The target is a LysR family transcriptional regulator from Gammaproteobacteria, and the sequence used may represent only one domain of it. The site spans a helical surface and the strands and loops beside it. The binder is a helical minibinder of 79 residues.

Target sequence: MDIDALRSFLAFVETGSFTRAAKQINRTQSAFSAQMLKLEDELHVSLFEKEGRNLVLSEAGMSLRAHEEQLVSLHNQAVKQVKLYENKRHLRLGSPEDYND

Starting binder sequence: MSDDEERSEDKRAIRRIMKALDRFMSSGGDPEDAERFRKRYRELRKRTKSKRVKRAAIYFEYMIDEVLAEIAERRRRRS

In silico complex, binder last:
């Protein structure tokens, strides 16, 4: 699965538009569409549905969005947890900064 | 028809659709071209047995509508 295709998918999630998503990631509309077709082919699902004249996320598309949002959240939480060890090292040694608190 | 031959035909069809989209975008979204392309790719969508080609046609039809809406909005802002 191509990471560039996932970034393109998220650009659609953020913008609600193939045209604006393509512009956001500096791709032509045809390149963006080709990436979405490839992603759908690799996953064997449709990520988008027609709703009247609009294009919306399918159930699979909503699931992919949710999983990608969870990945970002988990990444941010992991970074926060790792950074706590920087502060705990200072507390272990009783540094002057810790004394002021 | 073998799966490899089907994939090759689908790839060629999708390339043609994508080239037409690029030409339409380069022309600034001429409404007469938009109408011709929409009709052509709607008919392809109905005829084709390929889900991939069908989806590509749907995306082109959708993006034509987006471009035309964008152009109409720009004209309102200038008037």

All structures and binding effects described here are model predictions, and none is an experimental result.

On the target, Phe18, Met36, Leu37, Phe48 and Leu55 form a nonpolar patch. It is bordered by polar Ser17, Thr19, Gln29, Ser30 and Ser33, acidic Glu40 and Asp41, and basic Lys50. The starting binder lays its first helix against target Gln29, Ser30 and Ser33, and its third helix across the patch. Every replacement is made in the binder, and each variant is compared with the working design, the best one up to that point.

Once p.Arg52Lys and p.Tyr59Asn are made, the predicted interaction with the target is undermined. Both sit in the third helix. Lys52 forms a salt bridge with target Asp41, which arginine only grazed. Asn59 keeps the contact with target Phe18 but loses tyrosine's packing on Leu37, Phe48 and Leu55 and its hydrogen bond to Glu40. Losing the ring probably outweighs the new charge pair, although the replacements are not separated.

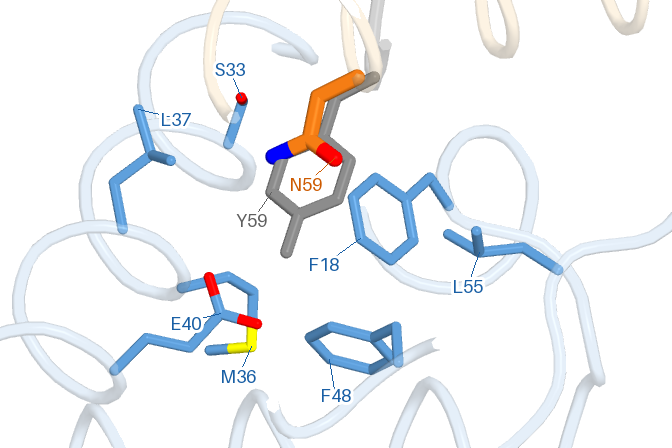
Replacement p.Tyr59Asn near target Phe18, Leu37, Glu40 and Phe48, with the old side chain gray, the new one orange and target residues blue. Dashes in these pictures mark polar contacts in a single prediction; the text counts only contacts that most of the models share.

With p.Val67Leu included, the binder is expected to track the working design closely. Neither side chain at this third-helix position makes steady contact with the target. A salt bridge appears between binder Asp65 and target Lys50 without evident benefit, and Val67 stays.

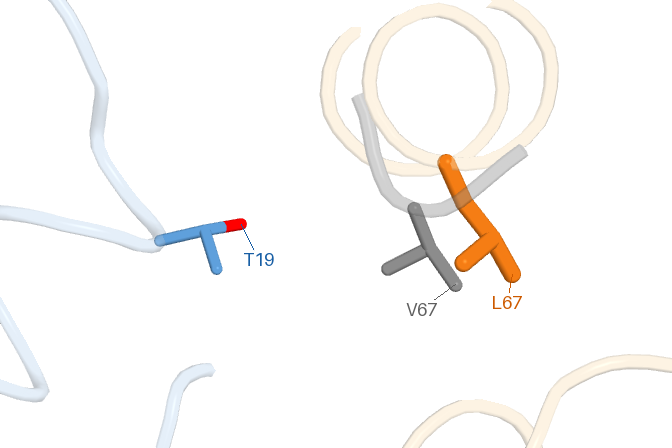
Replacement p.Val67Leu, shown with target Thr19.

Relative to the working design, p.Arg52Leu seems in the model to favor complex formation. Arginine only brushed target Leu37 and Asp41, whereas leucine packs against Asp41. A compact nonpolar side chain may settle at this edge more readily than a long, flexible, charged one, even beside an acid. Leu52 enters the working design.

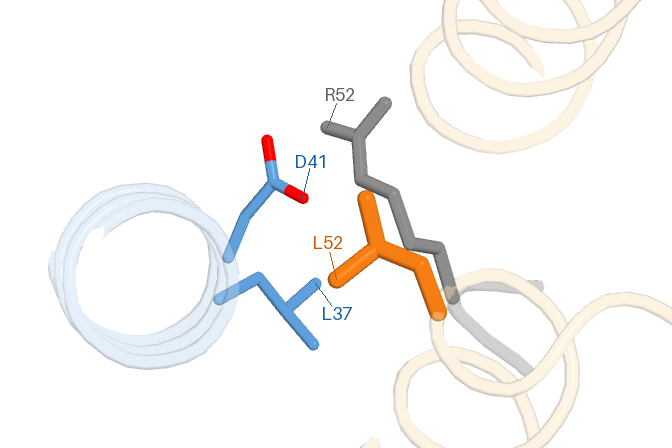
Replacement p.Arg52Leu beside target Leu37 and Asp41.

The variant with p.Leu21Arg and p.Leu52Ile, set against the working design, is a weaker predicted binder. In the first helix, Arg21 keeps leucine's packing on target Gln29 and Ser30 and adds hydrogen bonds to Gln29, Ser33 and the Ser30 backbone. Ile52 reaches target Leu37 as well as Asp41. Binder Tyr59 meanwhile trades target Leu55 for Met36. These mostly added contacts do not explain the decline, and both leucines stay.

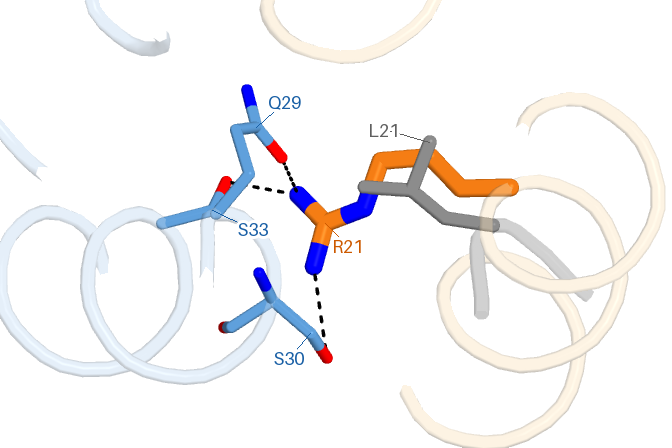
Replacement p.Leu21Arg beside target Gln29, Ser30 and Ser33.

The p.Tyr59Phe variant's modelled grip on the target is tighter than before. Removing the hydroxyl gives up the hydrogen bond to target Glu40, but the ring still packs on Phe18, Leu37, Phe48 and Leu55 and now meets Met36. The inference is that this nonpolar patch suits a purely hydrocarbon ring better than one with a polar tip. Phe59 is carried forward.

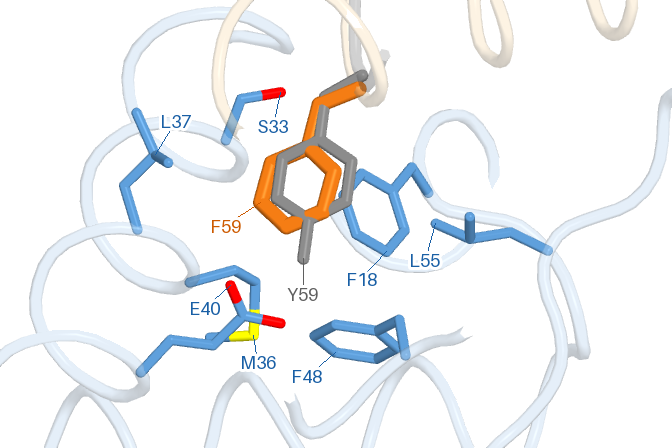
Replacement p.Tyr59Phe among target Phe18, Met36, Leu37, Glu40, Phe48 and Leu55.

Once p.Ala56Met and p.Ile58Trp are introduced into the third helix, the computed interaction is strengthened. Met56 extends alanine's contact with target Leu37 to Ser33. Trp58 packs on target Glu49, Lys50 and Leu55, where isoleucine only skimmed the last two, and binder Phe59 lets go of that leucine. Both larger side chains plausibly cover surface that lay open. Their shares of the gain are unknown, and both are kept.

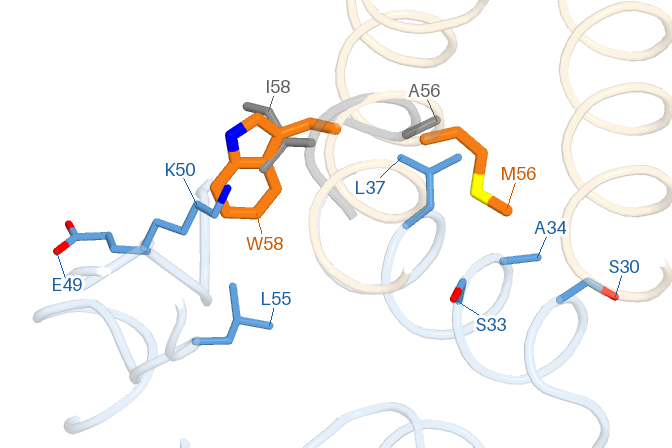
Replacements p.Ala56Met and p.Ile58Trp with target Ser33, Leu37, Glu49, Lys50 and Leu55.

As long as p.Met56Val is included, the binder is predicted to underperform the working design by a wide margin. Valine retains target Leu37 but loses Ser33, and binder Ile14 and Leu52 both lose their packing on Leu37. Valine branches next to the backbone, which is less comfortable in a helix and may disturb the fit of its neighbors. Met56 stays.

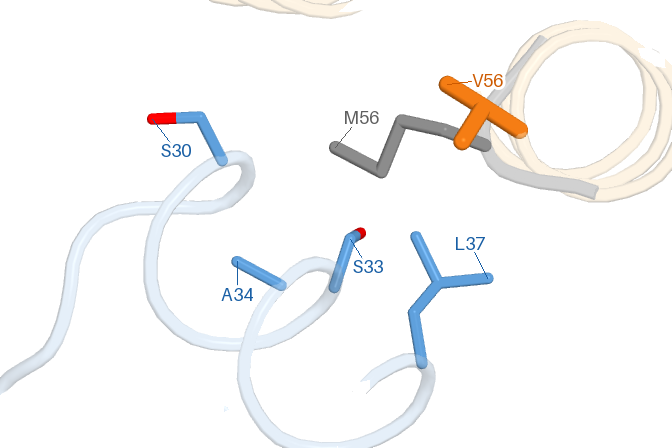
Replacement p.Met56Val near target Ser33, Ala34 and Leu37.

Relative to the working design, p.Arg55His is predicted to disfavor complex formation. Arginine, in the third helix, packs on target Leu37, forms a salt bridge with Glu40 and hydrogen bonds to the Phe48 backbone. Histidine hydrogen bonds to Glu40 and packs on Glu40, Ser46 and Phe48, with the binder in a different pose. Shorter and mostly uncharged, it apparently cannot reproduce arginine's hold and is dropped.

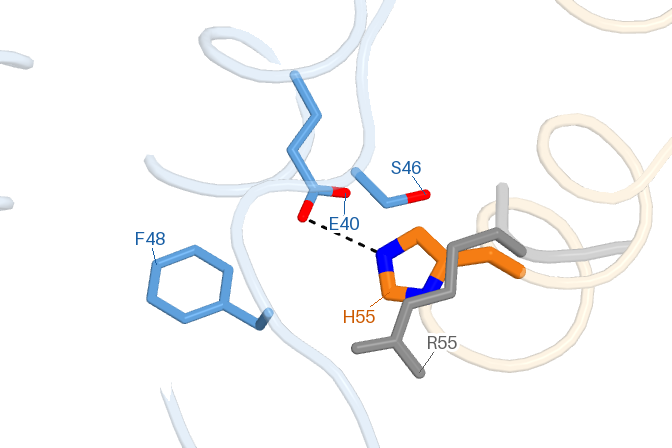
Replacement p.Arg55His near target Glu40, Ser46 and Phe48, with the old binder laid onto the new pose.

The p.Tyr62Asn variant, set against the working design, is computed to be a roughly equivalent binder. Tyrosine packs on target Phe18 and Leu55 from the third helix. Asparagine gives up Phe18, keeps Leu55, and both packs against and hydrogen bonds to Lys50. The exchange may simply balance, suggesting that a ring is optional here. Tyr62 stays.

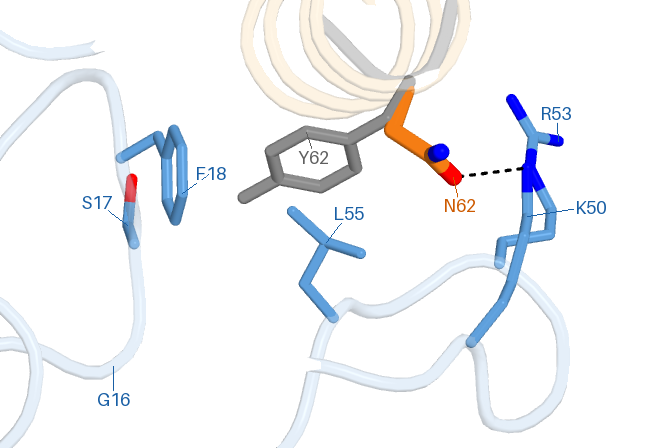
Replacement p.Tyr62Asn near target Phe18, Lys50 and Leu55.

With p.Thr48Ser and p.Met56Ile, the predicted grip on the target is far looser than before. Binder position 48 lies in a loop and has no steady target contact in either form. Ile56 packs on target Ser33, Ala34 and Leu37, so lost reach is an unlikely explanation. As with valine, however, binder Ile14 comes away from Leu37. Branching near the backbone is again the suspect, though the loop replacement cannot be excluded. Neither is kept.

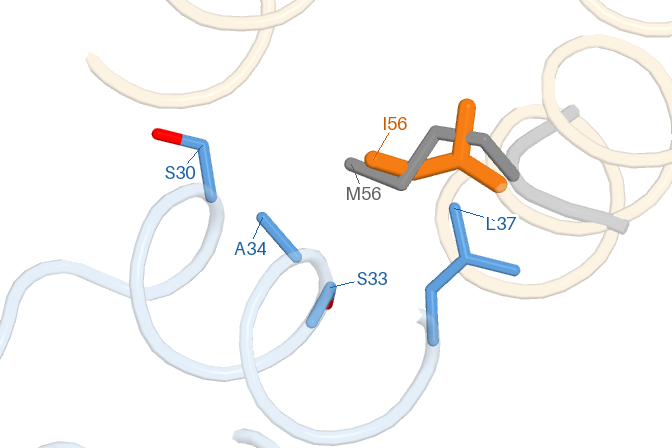
Replacement p.Met56Ile near target Ser33, Ala34 and Leu37.

Once p.Phe59Trp is made, the modelled interaction is severely undermined. Tryptophan keeps target Phe18, Met36 and Phe48 but exchanges Leu37 for Leu55. In the first helix, binder Asp22 loses its packing on target Ser30 and its hydrogen bond to that residue's backbone. The larger ring may be too bulky to let both helices seat properly, and Phe59 stays.

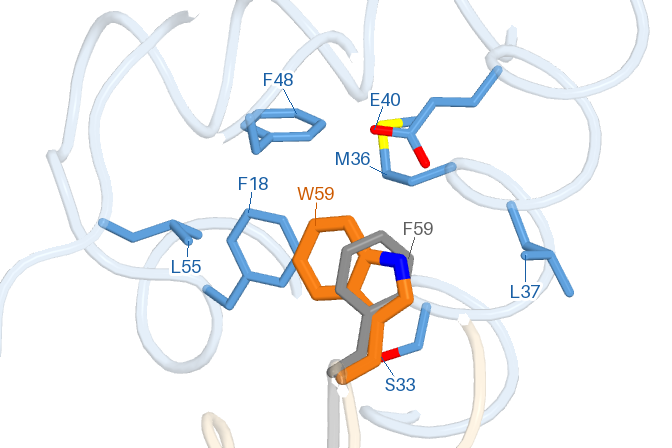
Replacement p.Phe59Trp among target Phe18, Met36, Leu37, Phe48 and Leu55.

With p.Arg55Gln included, the binder is expected to fall far short of the working design. Glutamine still packs on target Leu37 and makes a hydrogen bond to Glu40, but the salt bridge and the bond to the Phe48 backbone are gone. Together with histidine, this suggests that the position needs arginine's charge and reach. Arg55 stays.

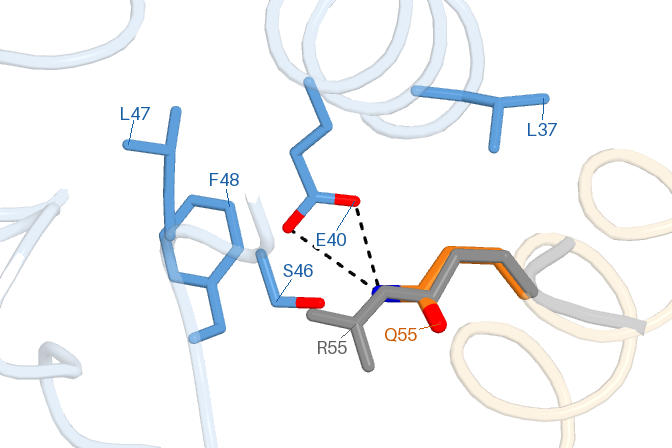
Replacement p.Arg55Gln near target Leu37, Glu40 and Phe48.

Relative to the working design, p.Phe59Ser seems in the model to disfavor complex formation strongly. Serine only grazes target Phe18 and Ser33, leaving Met36, Leu37 and Phe48 without the ring's packing. Binder Arg55 also loses its bond to the target Phe48 backbone. A small polar residue presumably leaves the patch unfilled, and it is not retained.

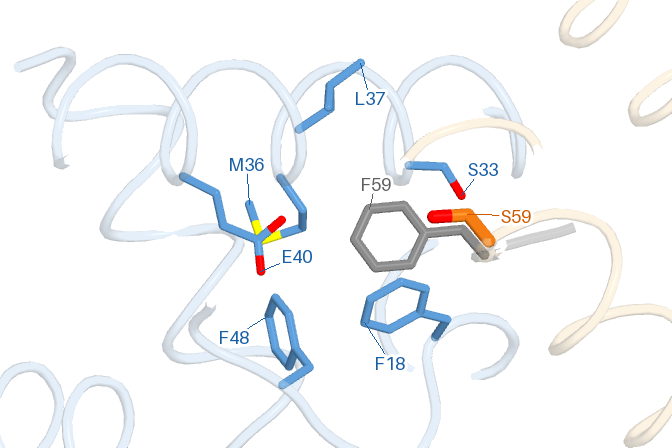
Replacement p.Phe59Ser among target Phe18, Ser33, Met36, Leu37 and Phe48.

The variant with p.Ile14Val and p.Arg55Gln is a weaker predicted binder than the working design. Val14, in the first helix, packs on target Leu37 as isoleucine does, while Gln55 again lacks the salt bridge and backbone bond. The decline is smaller than with glutamine alone, so valine may compensate in part, perhaps through a new salt bridge between binder Arg7 and target Asp41. Neither replacement is kept.

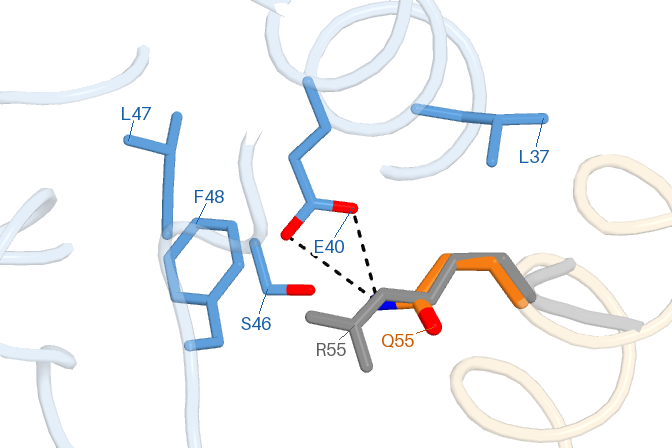
Replacement p.Arg55Gln, from the variant that also carries p.Ile14Val, near target Leu37, Glu40 and Phe48.

With p.Arg55Trp and p.Glu66His, the computed grip is much looser than before. The model cannot place this binder reliably, so its new contacts are unknown. The pair removes arginine's salt bridge to target Glu40 and, farther along the third helix, glutamate's hydrogen bonds to target Ser17 and Thr19. Losing both polar anchors could explain the result, though their shares cannot be separated. Both original residues stay.

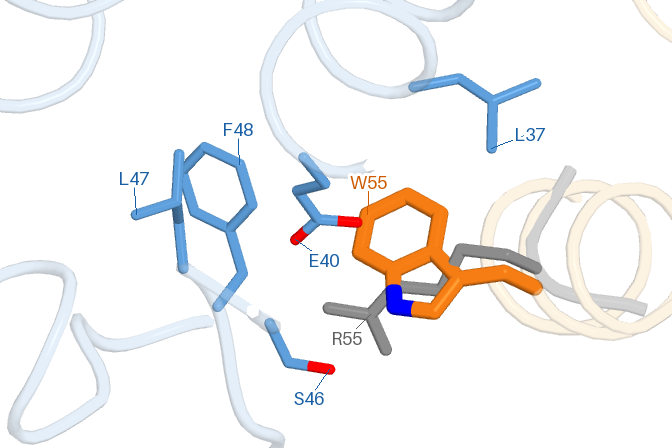
Replacement p.Arg55Trp near target Leu37, Glu40 and Phe48, with the variant laid onto the earlier design's pose.

Once p.Met18Ser and p.Asp22Leu are made in the first helix, the predicted interaction is greatly undermined. Again no dependable pose emerges. In the working design, Met18 packs on target Ser30 and Ala34, and Asp22 hydrogen bonds to the side chain and backbone of Ser30. Serine offers little packing surface and leucine's side chain cannot hydrogen bond, so the pair may release this helix. It is discarded.

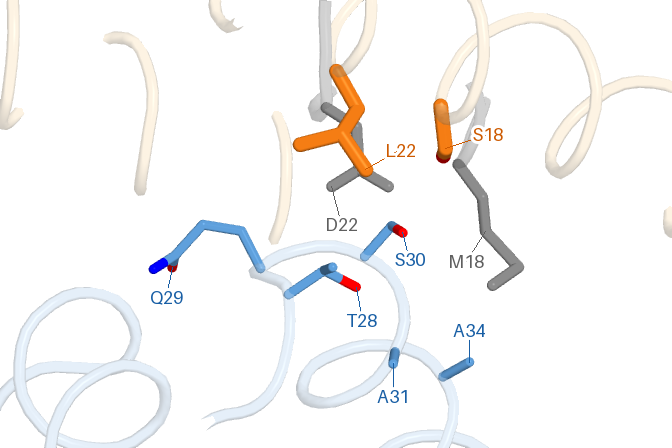
Replacements p.Met18Ser and p.Asp22Leu near target Gln29, Ser30 and Ala34, with the variant laid onto the earlier design's pose.

As long as p.Asp22Asn and p.Leu52Tyr are included, the binder is predicted to underperform the working design. Asn22 keeps a hydrogen bond to target Ser30 but loses the backbone bond and the packing. Tyr52 gains a hydrogen bond to target Asp41 while giving up the contact that leucine now makes with Leu37. Either loss could be responsible, and neither replacement is kept.

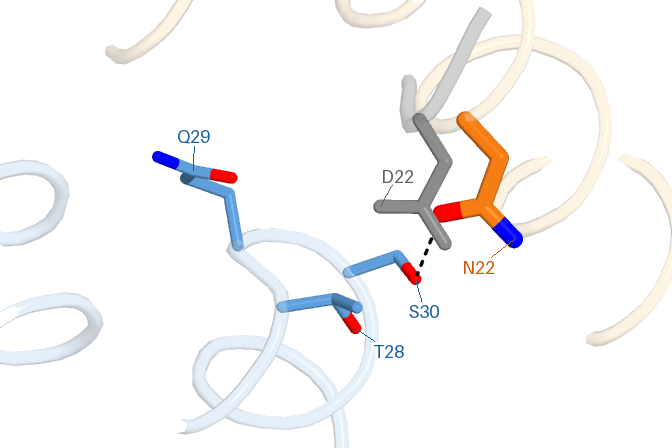
Replacement p.Asp22Asn beside target Thr28, Gln29 and Ser30.

Relative to the working design, p.Leu21Thr with p.Asp65Gln seems to leave modelled complex formation essentially unaffected. Thr21 packs on target Gln29 and Ser30 as leucine does. Gln65, in the third helix, loses aspartate's salt bridge and only brushes target Lys50 and Arg53. That bridge appears dispensable, unless the replacements offset each other. The working design is unchanged.

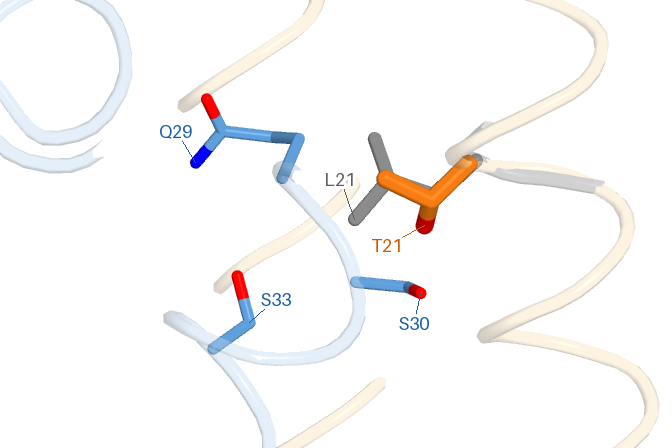
Replacement p.Leu21Thr beside target Gln29, Ser30 and Ser33.

The p.Met63Ile variant, set against the working design, is a stronger predicted binder. In the third helix, methionine now packs only on target Phe18, whereas isoleucine also meets Gln29. Its more rigid shape may fit better between them. Binder Glu66 gains a hydrogen bond to the target Phe18 backbone, but so it does in several less successful variants, so that bond alone is an unlikely cause. Ile63 is kept.

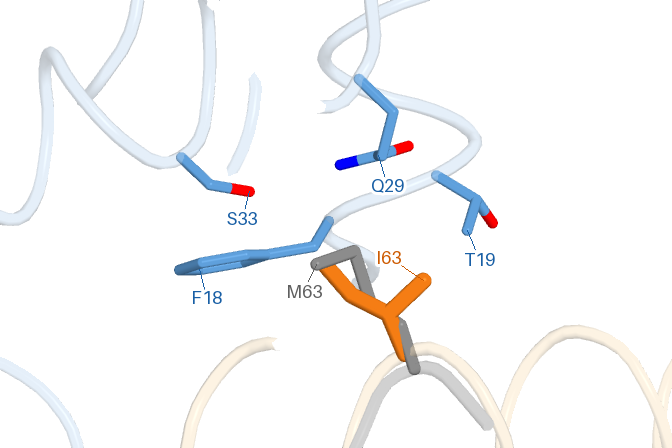
Replacement p.Met63Ile near target Phe18, Thr19, Gln29 and Ser33.

This variant is the best design overall, carrying p.Arg52Leu, p.Ala56Met, p.Ile58Trp, p.Tyr59Phe and p.Met63Ile. It is predicted to bind far better than the starting design, and its interface is modelled with confidence.

Final binder sequence: MSDDEERSEDKRAIRRIMKALDRFMSSGGDPEDAERFRKRYRELRKRTKSKLVKRMAWFFEYIIDEVLAEIAERRRRRS

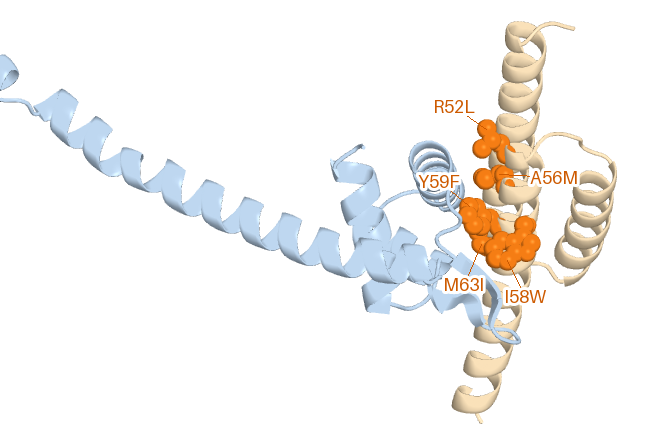
The final complex, with the target pale blue, the binder pale orange and side chains that differ from the start as orange spheres.

The predictions favor a nonpolar center on the binder's third helix. Phenylalanine at 59 covers target Phe18, Met36, Leu37 and Phe48, and isoleucine at 63 spans Phe18 and Gln29. Leucine at 52 and unbranched methionine at 56 join binder Ile14 around target Leu37, while tryptophan at 58, tested only together with Met56, lies on target Glu49, Lys50 and Leu55.

Around this center they favor charged anchors, most clearly binder Arg55 facing target Glu40 and the Phe48 backbone. Paired replacements also support binder Glu66 at target Ser17 and Thr19, and binder Asp22, with Met18 packing alongside, at target Ser30. Binder positions 62, 65 and 67 look more tolerant, as does 21 toward threonine.

The predictions argue against small polar or oversized side chains at binder position 59, valine and probably isoleucine at 56, and losing the arginine at 55. They also argue against trading nonpolar fit for extra hydrogen bonds, which do not reliably improve computed binding at this site.